# Substitutions in a nanobody against glyceraldehyde dehydrogenase CutB

The target was the medium chain of glyceraldehyde dehydrogenase (CutB) from *Sulfolobus acidocaldarius*.

Target sequence: MYPPEFSYVRAESLQEALKFLEGNDNTRPLAGGQSLIPMLKLRVLSPDYILDINRLNELNYVKTSLNGVSIGALTRYHDILSNDIVKSKVPLMHHATRTIGDMQVRNMGTIGGAISNADPASDMPVVLTALNATIILSSASGSRSVKALDFFKGPFTTDTNKGELVTQIEVPVLDGYKTVYKKVVRRAGDYALASVALAIKLKGNEIEDIKLAYGGVHDKPFRAMEVEKNVIGKKLNDDLVKDIASKVSSQINPPSDHRGSSWYRREVVKVLTMKAFKEVA

Starting nanobody, numbered sequentially along the chain: QVQLVESGGGVVQPGRSLRLSCAASGFTFSDYYMGWYRQAPGKQRELVAYIYGSSGSTYYADSVKGRFTISRDNSKNTMYLQMNSLKPEDTAVYYCARGDWSEFDYFDYWGQGTQVTVSS

A model of the two together, with the target as the first chain:
Amino acid sequence: MYPPEFSYVRAESLQEALKFLEGNDNTRPLAGGQSLIPMLKLRVLSPDYILDINRLNELNYVKTSLNGVSIGALTRYHDILSNDIVKSKVPLMHHATRTIGDMQVRNMGTIGGAISNADPASDMPVVLTALNATIILSSASGSRSVKALDFFKGPFTTDTNKGELVTQIEVPVLDGYKTVYKKVVRRAGDYALASVALAIKLKGNEIEDIKLAYGGVHDKPFRAMEVEKNVIGKKLNDDLVKDIASKVSSQINPPSDHRGSSWYRREVVKVLTMKAFKEVA
Amino acid sequence: QVQLVESGGGVVQPGRSLRLSCAASGFTFSDYYMGWYRQAPGKQRELVAYIYGSSGSTYYADSVKGRFTISRDNSKNTMYLQMNSLKPEDTAVYYCARGDWSEFDYFDYWGQGTQVTVSS
Repeated sequence: MYPPEFSYVRAESLQEALKFLEGNDNTRPLAGGQSLIPMLKLRVLSPDYILDINRLNELNYVKTSLNGVSIGALTRYHDILSNDIVKSKVPLMHHATRTIGDMQVRNMGTIGGAISNADPASDMPVVLTALNATIILSSASGSRSVKALDFFKGPFTTDTNKGELVTQIEVPVLDGYKTVYKKVVRRAGDYALASVALAIKLKGNEIEDIKLAYGGVHDKPFRAMEVEKNVIGKKLNDDLVKDIASKVSSQINPPSDHRGSSWYRREVVKVLTMKAFKEVA
Repeated sequence: QVQLVESGGGVVQPGRSLRLSCAASGFTFSDYYMGWYRQAPGKQRELVAYIYGSSGSTYYADSVKGRFTISRDNSKNTMYLQMNSLKPEDTAVYYCARGDWSEFDYFDYWGQGTQVTVSS
């Protein structure tokens, strides 16, 4: 297989990057040490340009905001993992980041790169879907906001329009929630066979609010919204968790591949669900 | 045994349409995403489109977006590629492929291919 022919361009500012994207069709942004364009996308897409945005330090930050935590799209995984604001205010994201690859992957990968790639088995899209985070898309003509529930459209497919770049993620702070992220992998460093992100707020043993999302088991991150609504106000117990696990397992659309069958992934989801609830109970 | 058999190729004039079919056997078809690749003479194989199992999510290469439509009929274990407004640059051997994510390829089984030639 021959590599695609493309021109490499480096942007020195966000304004340069956005003007380049506006003026040059068929351009793919490169963020982090991991390509935003995995081998499949390079074989599917024959970009004329790879636009390296790694020098846009203005997109590398974590700070508090009125509505939560603002994270620049070029913030690296290792910076997210070590960040005190994320650790204290968004522990779900902190825990998920600990599960991502080895140190080399964490040092080179970015949150913006991960969500722009939108691999169905990726960890960060699941977290953002559970939290229904706000994703900021910037273009030369302005910016817009998209909720995570509307951003991920299918395998490797997002709500990004021509000329747009993910520049910021806004994550809500979930005071009073217990959170857990769990996944099953075939071998360390692999993408998940299945993963679960749970955030739950309890009043006594009664469910006051719940956010429940799954990865690797649908064409995009699956938010179990019907299950969430149906359990508000109920007492958390083993029978309810078993019903939740069964209901979610029936609602997902897991693939079969060399890592595991569709049937196996449904069974893994049941077990992961029960383990996640046990940890927060 | 996994088998993928393409059909529907041929010679057509620019601006015309063709519909390719891929008959699949030897696996639970609805569990797998499926794709169409093409290879023009002297060029590398490129992915044209793919379709996810029961959800029906689709992807199209930019060169065919708006002109080609991928679909599947899980009851007949068949995938289709409707190719409208054909151009000479669409001339290629078209391959059906079964999806499997790996570090080297996202597809693990391939058909023998069907020739599409767009010329006057």

All structures and binding changes here were predicted by a computational model, not measured.

## S57E

S57E, in CDR2, was predicted to weaken binding and was dropped. Neither the starting nanobody nor this mutant could be placed reliably on the target, so no contact explained the loss.

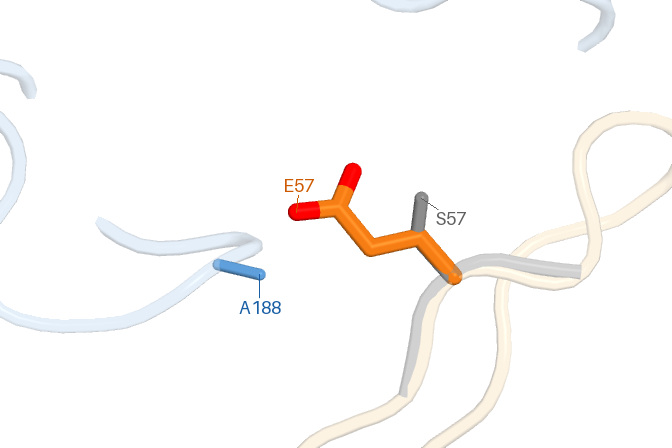
S57E near target Ala188, with the old side chain gray, the new one orange and the target's residues blue. Each close-up shows one of several predicted models, with close polar atoms joined by dashes; the description keeps to bonds found in a majority of the models.

## S102T/E103G

S102T/E103G, in CDR3, gave a predicted gain and became the best design so far. A defined pose emerged, with Thr102 against target Tyr191 and hydrogen-bonded to target Arg259, while Gly103 grazed target His258. Removing a carboxylate near target Asp257 may have helped, but the two substitutions were not separated.

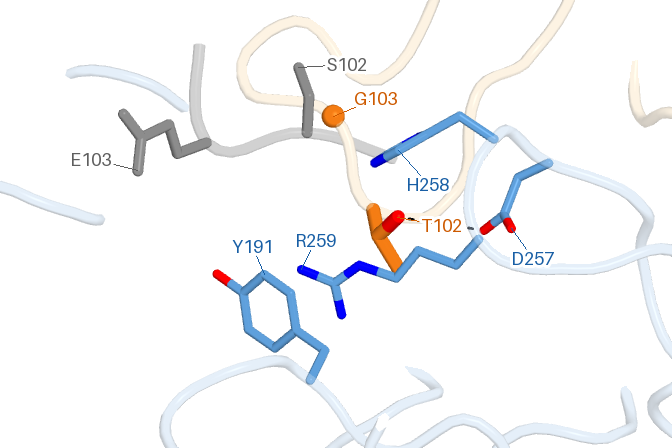
S102T/E103G with target Tyr191, Asp257, His258 and Arg259.

## W101Y/T102R/G103S/Y106V

The W101Y/T102R/G103S/Y106V mutant was a poorer predicted binder and was set aside. Trp101 had rested on target Pro120, Gly216 and Pro255, and Tyr106 on target Val44 and Phe156, but now no reliable pose remained. Shrinking both aromatics may have cost nonpolar burial, and Arg102 may have been repelled by target Arg259.

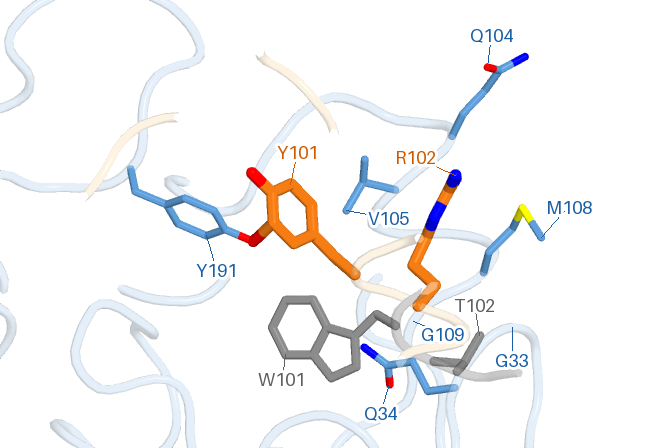
T102R and W101Y with target Gln34, Gln104, Met108 and Tyr191.

## Y50W/S54N/T102S/G103L/F104P

Predicted binding was stronger with Y50W/S54N/T102S/G103L/F104P, and all five were carried forward. Leu103 packed against target His258, which glycine had only brushed. Ser102 and the backbone-directed contact of binder Asp100 added hydrogen bonds to that histidine, and Pro104 lightly touched target Leu42.

In CDR2, Trp50 gave up the tyrosine's contacts with target Pro155, and Asn54 just reached target Asn253. A closer fit around target His258 plausibly explained the gain, though no single substitution could be credited.

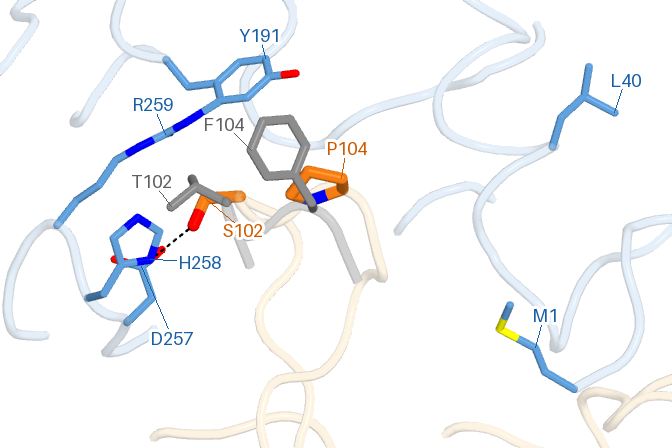
T102S and F104P with target Leu40, Tyr191, His258 and Arg259.

## G53P/N54D/S55G

G53P/N54D/S55G brought a large predicted loss and was discarded. These CDR2 residues had skimmed target Asn253, with Ser55 also near target Asp219, and the mutant had no dependable pose. Such light contacts hardly accounted for the loss; an altered turn or a new negative charge near that target aspartate might have.

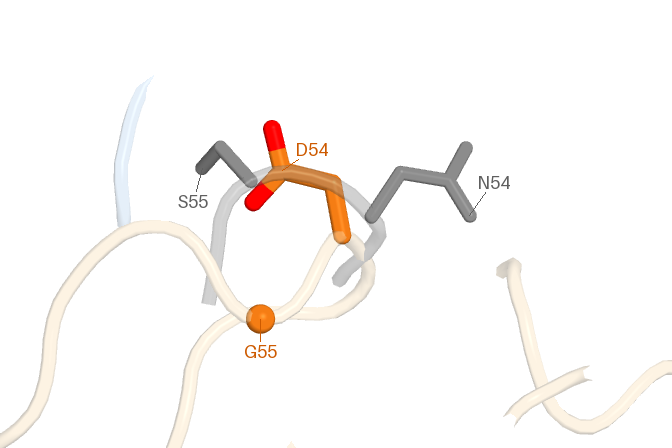
S55G and N54D, with no target residue close enough to draw.

## D100Y/W101V

D100Y/W101V was predicted to diminish binding sharply and was not kept. Asp100 had hydrogen-bonded to the side chain and backbone of target His258, despite lying near the like-charged target Asp257. Trp101 had covered target Pro120, Pro155 and Pro255. The mutant could not be placed with confidence, probably because a polar anchor and a broad ring disappeared together.

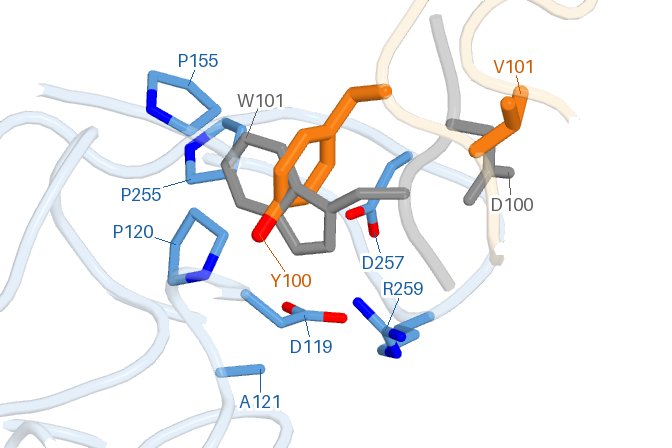
D100Y/W101V with target Pro120, Pro155, Pro255 and Asp257.

## G53P/N54S

G53P/N54S made a better predicted binder, which became the best design so far. Where glycine had only grazed target Asn253, Pro53 formed a backbone hydrogen bond to it and lay against target Pro255. Ser54 stayed in light contact with target Asn253, and framework Tyr37 and Gln44 gained hydrogen bonds to target Leu42 and Arg43, respectively.

Proline may have stiffened the turn in a useful shape. Its presence here also suggested that it had not caused the G53P/N54D/S55G loss alone.

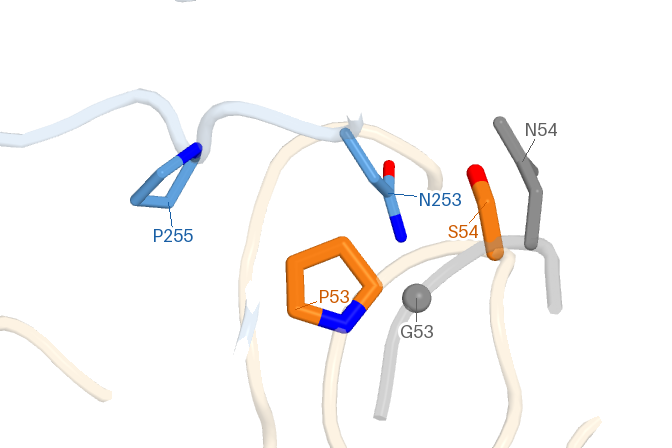
G53P/N54S beside target Asn253 and Pro255.

## S55G/G99S

S55G/G99S left predicted binding about the same and was not adopted. Gly55 lost the serine's faint contacts with target Asp219 and Asn253, and binder position 99 had no lasting contact either way. The pose shifted, bringing binder Tyr33 onto target Pro155 and Pro255 but breaking the new framework hydrogen bonds.

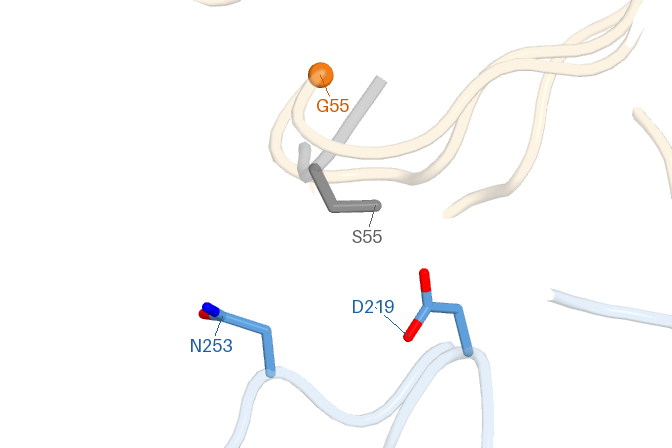
S55G near target Asp219 and Asn253.

## S55G

On its own, S55G made no appreciable difference to predicted binding, so serine stayed. The pose shifted again, and binder Tyr106 met target Arg43 as the same framework bonds broke. Neither those bonds nor the serine side chain appeared essential.

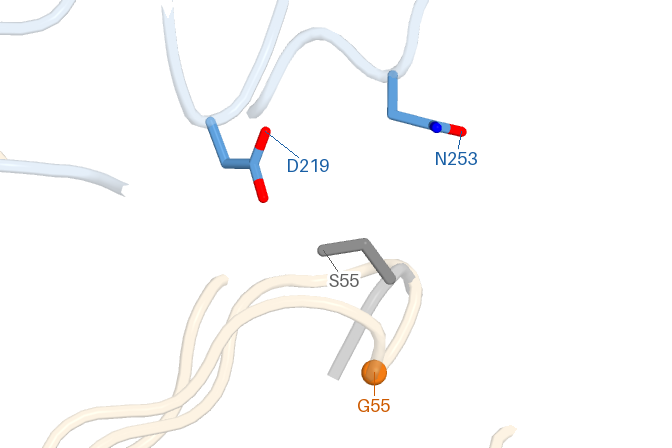
The single substitution S55G with target Asp219 and Asn253.

## S55G/Y59W/W101L

Predicted binding held level with S55G/Y59W/W101L, which was not retained. In a shifted pose, Trp59 kept target Thr157 and exchanged target Val44 for Leu40, while Gly55 made no stable contact. Leu101 lay on target Pro155, as tryptophan had, and also reached Phe156, suggesting that a smaller hydrophobic side chain could serve this patch.

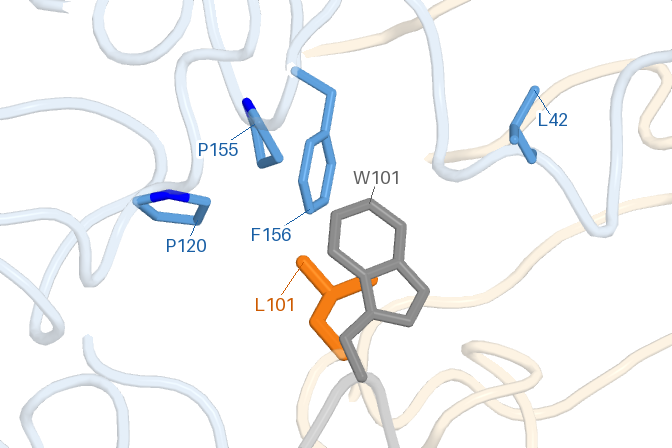
W101L with target Leu42, Pro120, Pro155 and Phe156.

## S54K/W101F/Y106W

S54K/W101F/Y106W was predicted to boost binding and became the best design so far. Phe101 extended the contact at target Pro155 to Phe156. Trp106 left the tyrosine's site on target Pro38 and Leu42 for Lys41, Val44 and Phe156, so both new rings converged on one target phenylalanine. Lys54 packed against target Asn253, though close to the positive target Arg266.

Better burial of the nonpolar patch was a reasonable explanation, but the lysine could also have contributed.

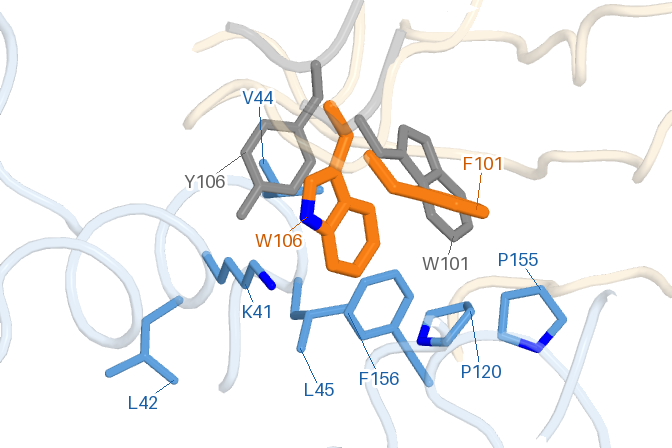
Y106W and W101F with target Lys41, Val44, Pro155 and Phe156.

## F101Y/W106E

With F101Y/W106E, predicted binding was far weaker, and the mutant was rejected. The pose shifted, and Tyr101 moved toward target Pro120 and Pro255, hydrogen-bonding to the backbones of target Gly216 and His218. Glu106 touched only target Leu42, and binder Asp100 lost its bond to the target His258 backbone.

Both substituted residues had left target Phe156. The new hydrogen bonds apparently could not make up for this, and a carboxylate was probably a poor replacement for an indole on a nonpolar surface.

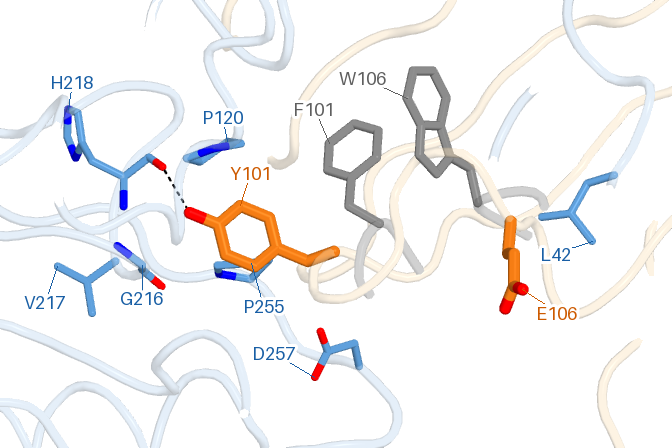
F101Y/W106E with target Leu42, Pro120, Gly216, His218 and Pro255.

## S55G/S102T

S55G/S102T was predicted to strengthen binding and was carried forward. Thr102 gave up the serine's hydrogen bond to target His258 but packed against target Asp257 as well as Arg259. Gly55 lost a hydrogen bond to target Asp219. Since S55G alone had been neutral, threonine's extra methyl seemed the likelier contributor, although that comparison came from an earlier design.

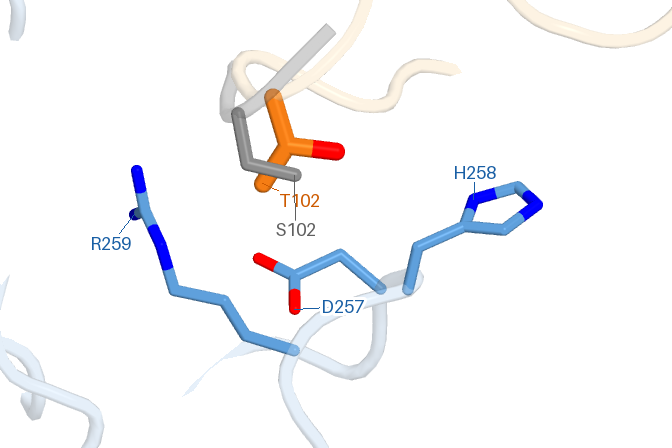
S102T beside target Asp257, His258 and Arg259.

## W50F

W50F produced neither a predicted gain nor a loss, and tryptophan was retained. Either ring rested on target Pro155, so the smaller one seemed sufficient. New framework contacts, including a backbone hydrogen bond from Leu47 to target Val44, may have offset binder Tyr52 losing hold of target His218.

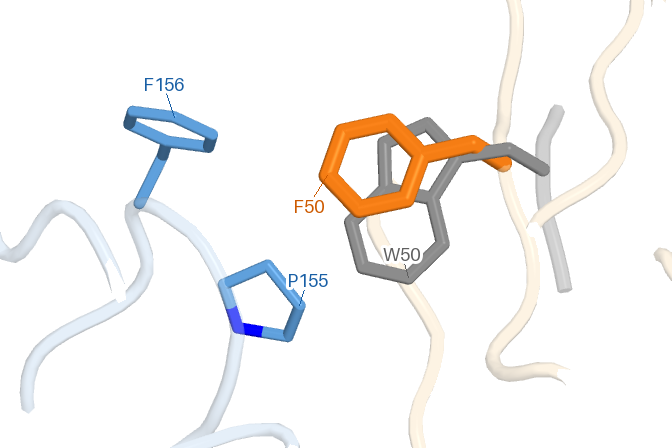
W50F with target Pro155 and Phe156.

## K54R

The K54R mutant was about as good a predicted binder as the best design so far and did not replace it. Lysine had simply leaned on target Asn253, whereas arginine hydrogen-bonded to it and to the target Pro254 backbone. The charge remained near target Arg266, and the cost of desolvating polar groups may have cancelled the new bonds.

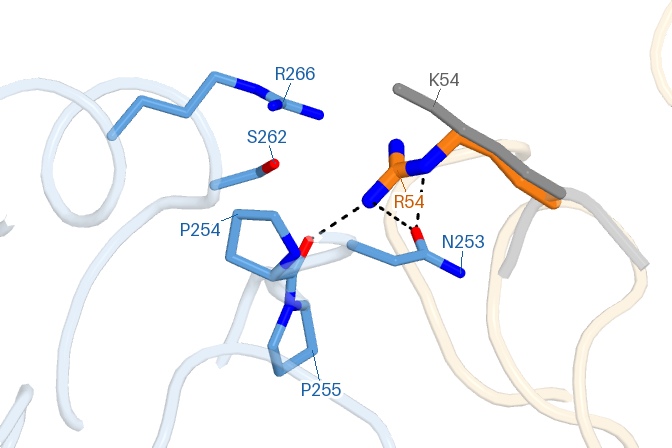
K54R with target Asn253, Pro254 and Arg266.

## D31E/K54R/T102S

D31E/K54R/T102S scarcely changed predicted binding and was passed over. In CDR1, Glu31 kept the aspartate's contacts with target Ser256 and Ser262 and added a hydrogen bond to the former. Arg54 bonded to target Asn253, Pro254 and Ser262, while Ser102 traded packing on target Asp257 for a bond to His258. Again, added hydrogen bonds brought no net benefit.

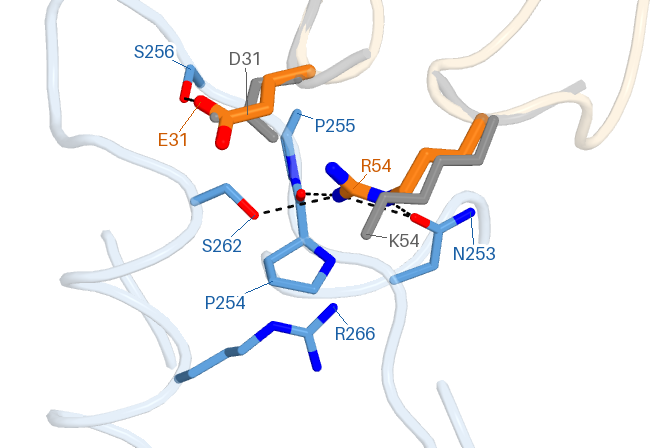
K54R and D31E with target Asn253, Pro254, Ser256 and Ser262.

## Y33F/T102S

Y33F/T102S was predicted to be roughly neutral, leaving the best design so far in place. Phe33 lost the tyrosine's packing on target Pro155 and Pro255, while nearby binder Asp31 settled against target Ser256. Ser102 again exchanged target Asp257 for His258. These changes may have balanced out.

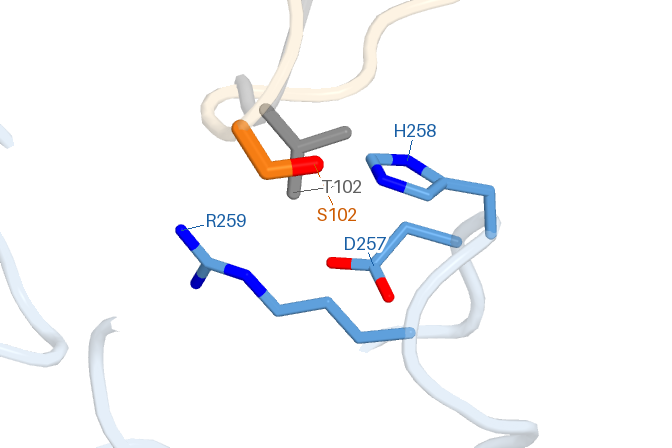
T102S with target Asp257, His258 and Arg259.

## Y33F/K54R

Y33F/K54R gave a slight predicted gain and was kept. Phe33 again let go of the target prolines, and Arg54 added hydrogen bonds to target Asn253, Ser262 and the Pro254 backbone. Binder Asp31 gained packing on target Ser256, and Trp106 on target Lys41. K54R alone had been neutral, so the small advantage seemed to need Phe33, for reasons its contacts did not reveal.

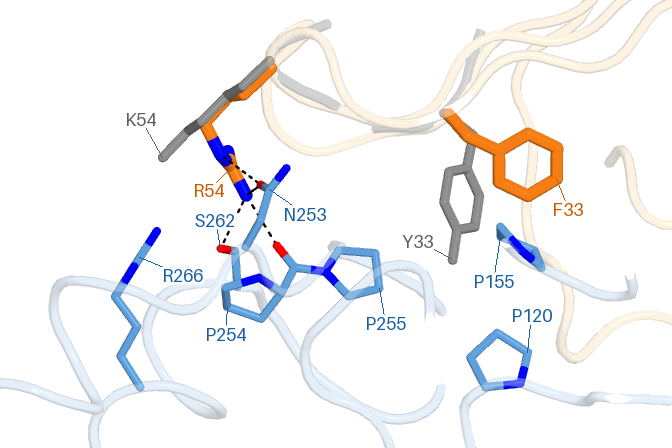
K54R and Y33F with target Pro155, Asn253, Pro254, Pro255 and Ser262.

## The final design and what the target wants

The Y33F/K54R mutant was the best overall, a far better predicted binder than the start, with a confidently modelled interface.

Final sequence: QVQLVESGGGVVQPGRSLRLSCAASGFTFSDYFMGWYRQAPGKQRELVAWIYPRGGSTYYADSVKGRFTISRDNSKNTMYLQMNSLKPEDTAVYYCARGDFTLPDWFDYWGQGTQVTVSS

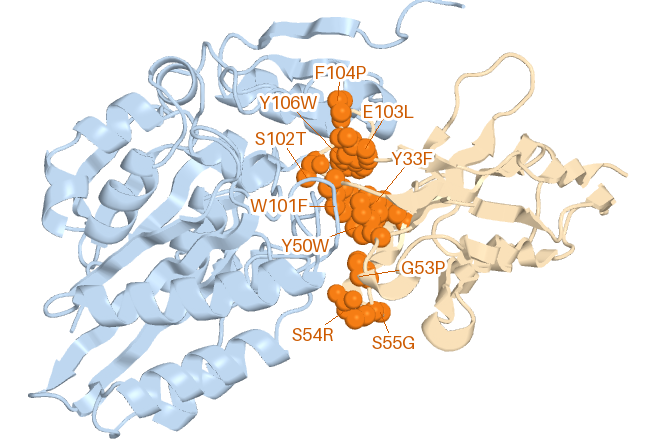
The final complex, with the target pale blue, the binder pale orange and side chains that differ from the start as orange spheres.

The predictions favored hydrophobic cover for target Pro155, Phe156 and the helical patch around Val44. The binder supplied it with an aromatic at 50, phenylalanine at 101 and tryptophan at 106, flanked by Leu47 and Pro104. Along target Ser256 to Arg259, they favored hydrogen bonds from binder Asp31 and Asp100, with compact packing from Thr102 and Leu103.

In CDR2, the preferred design had Tyr52 and Ser57 bonding to target Asp219, proline at 53 against target Pro255, and a long basic side chain at 54 beside target Asn253. Binder position 55 needed no side chain.

The predictions disfavored glutamate at binder position 57, along with combinations that put acids at 54 or 106, arginine at 102, tyrosine at 100, or valine or tyrosine at 101, although those substitutions were never isolated. Overall, predicted gains tended to accompany better packing, while extra hydrogen bonds alone offered little.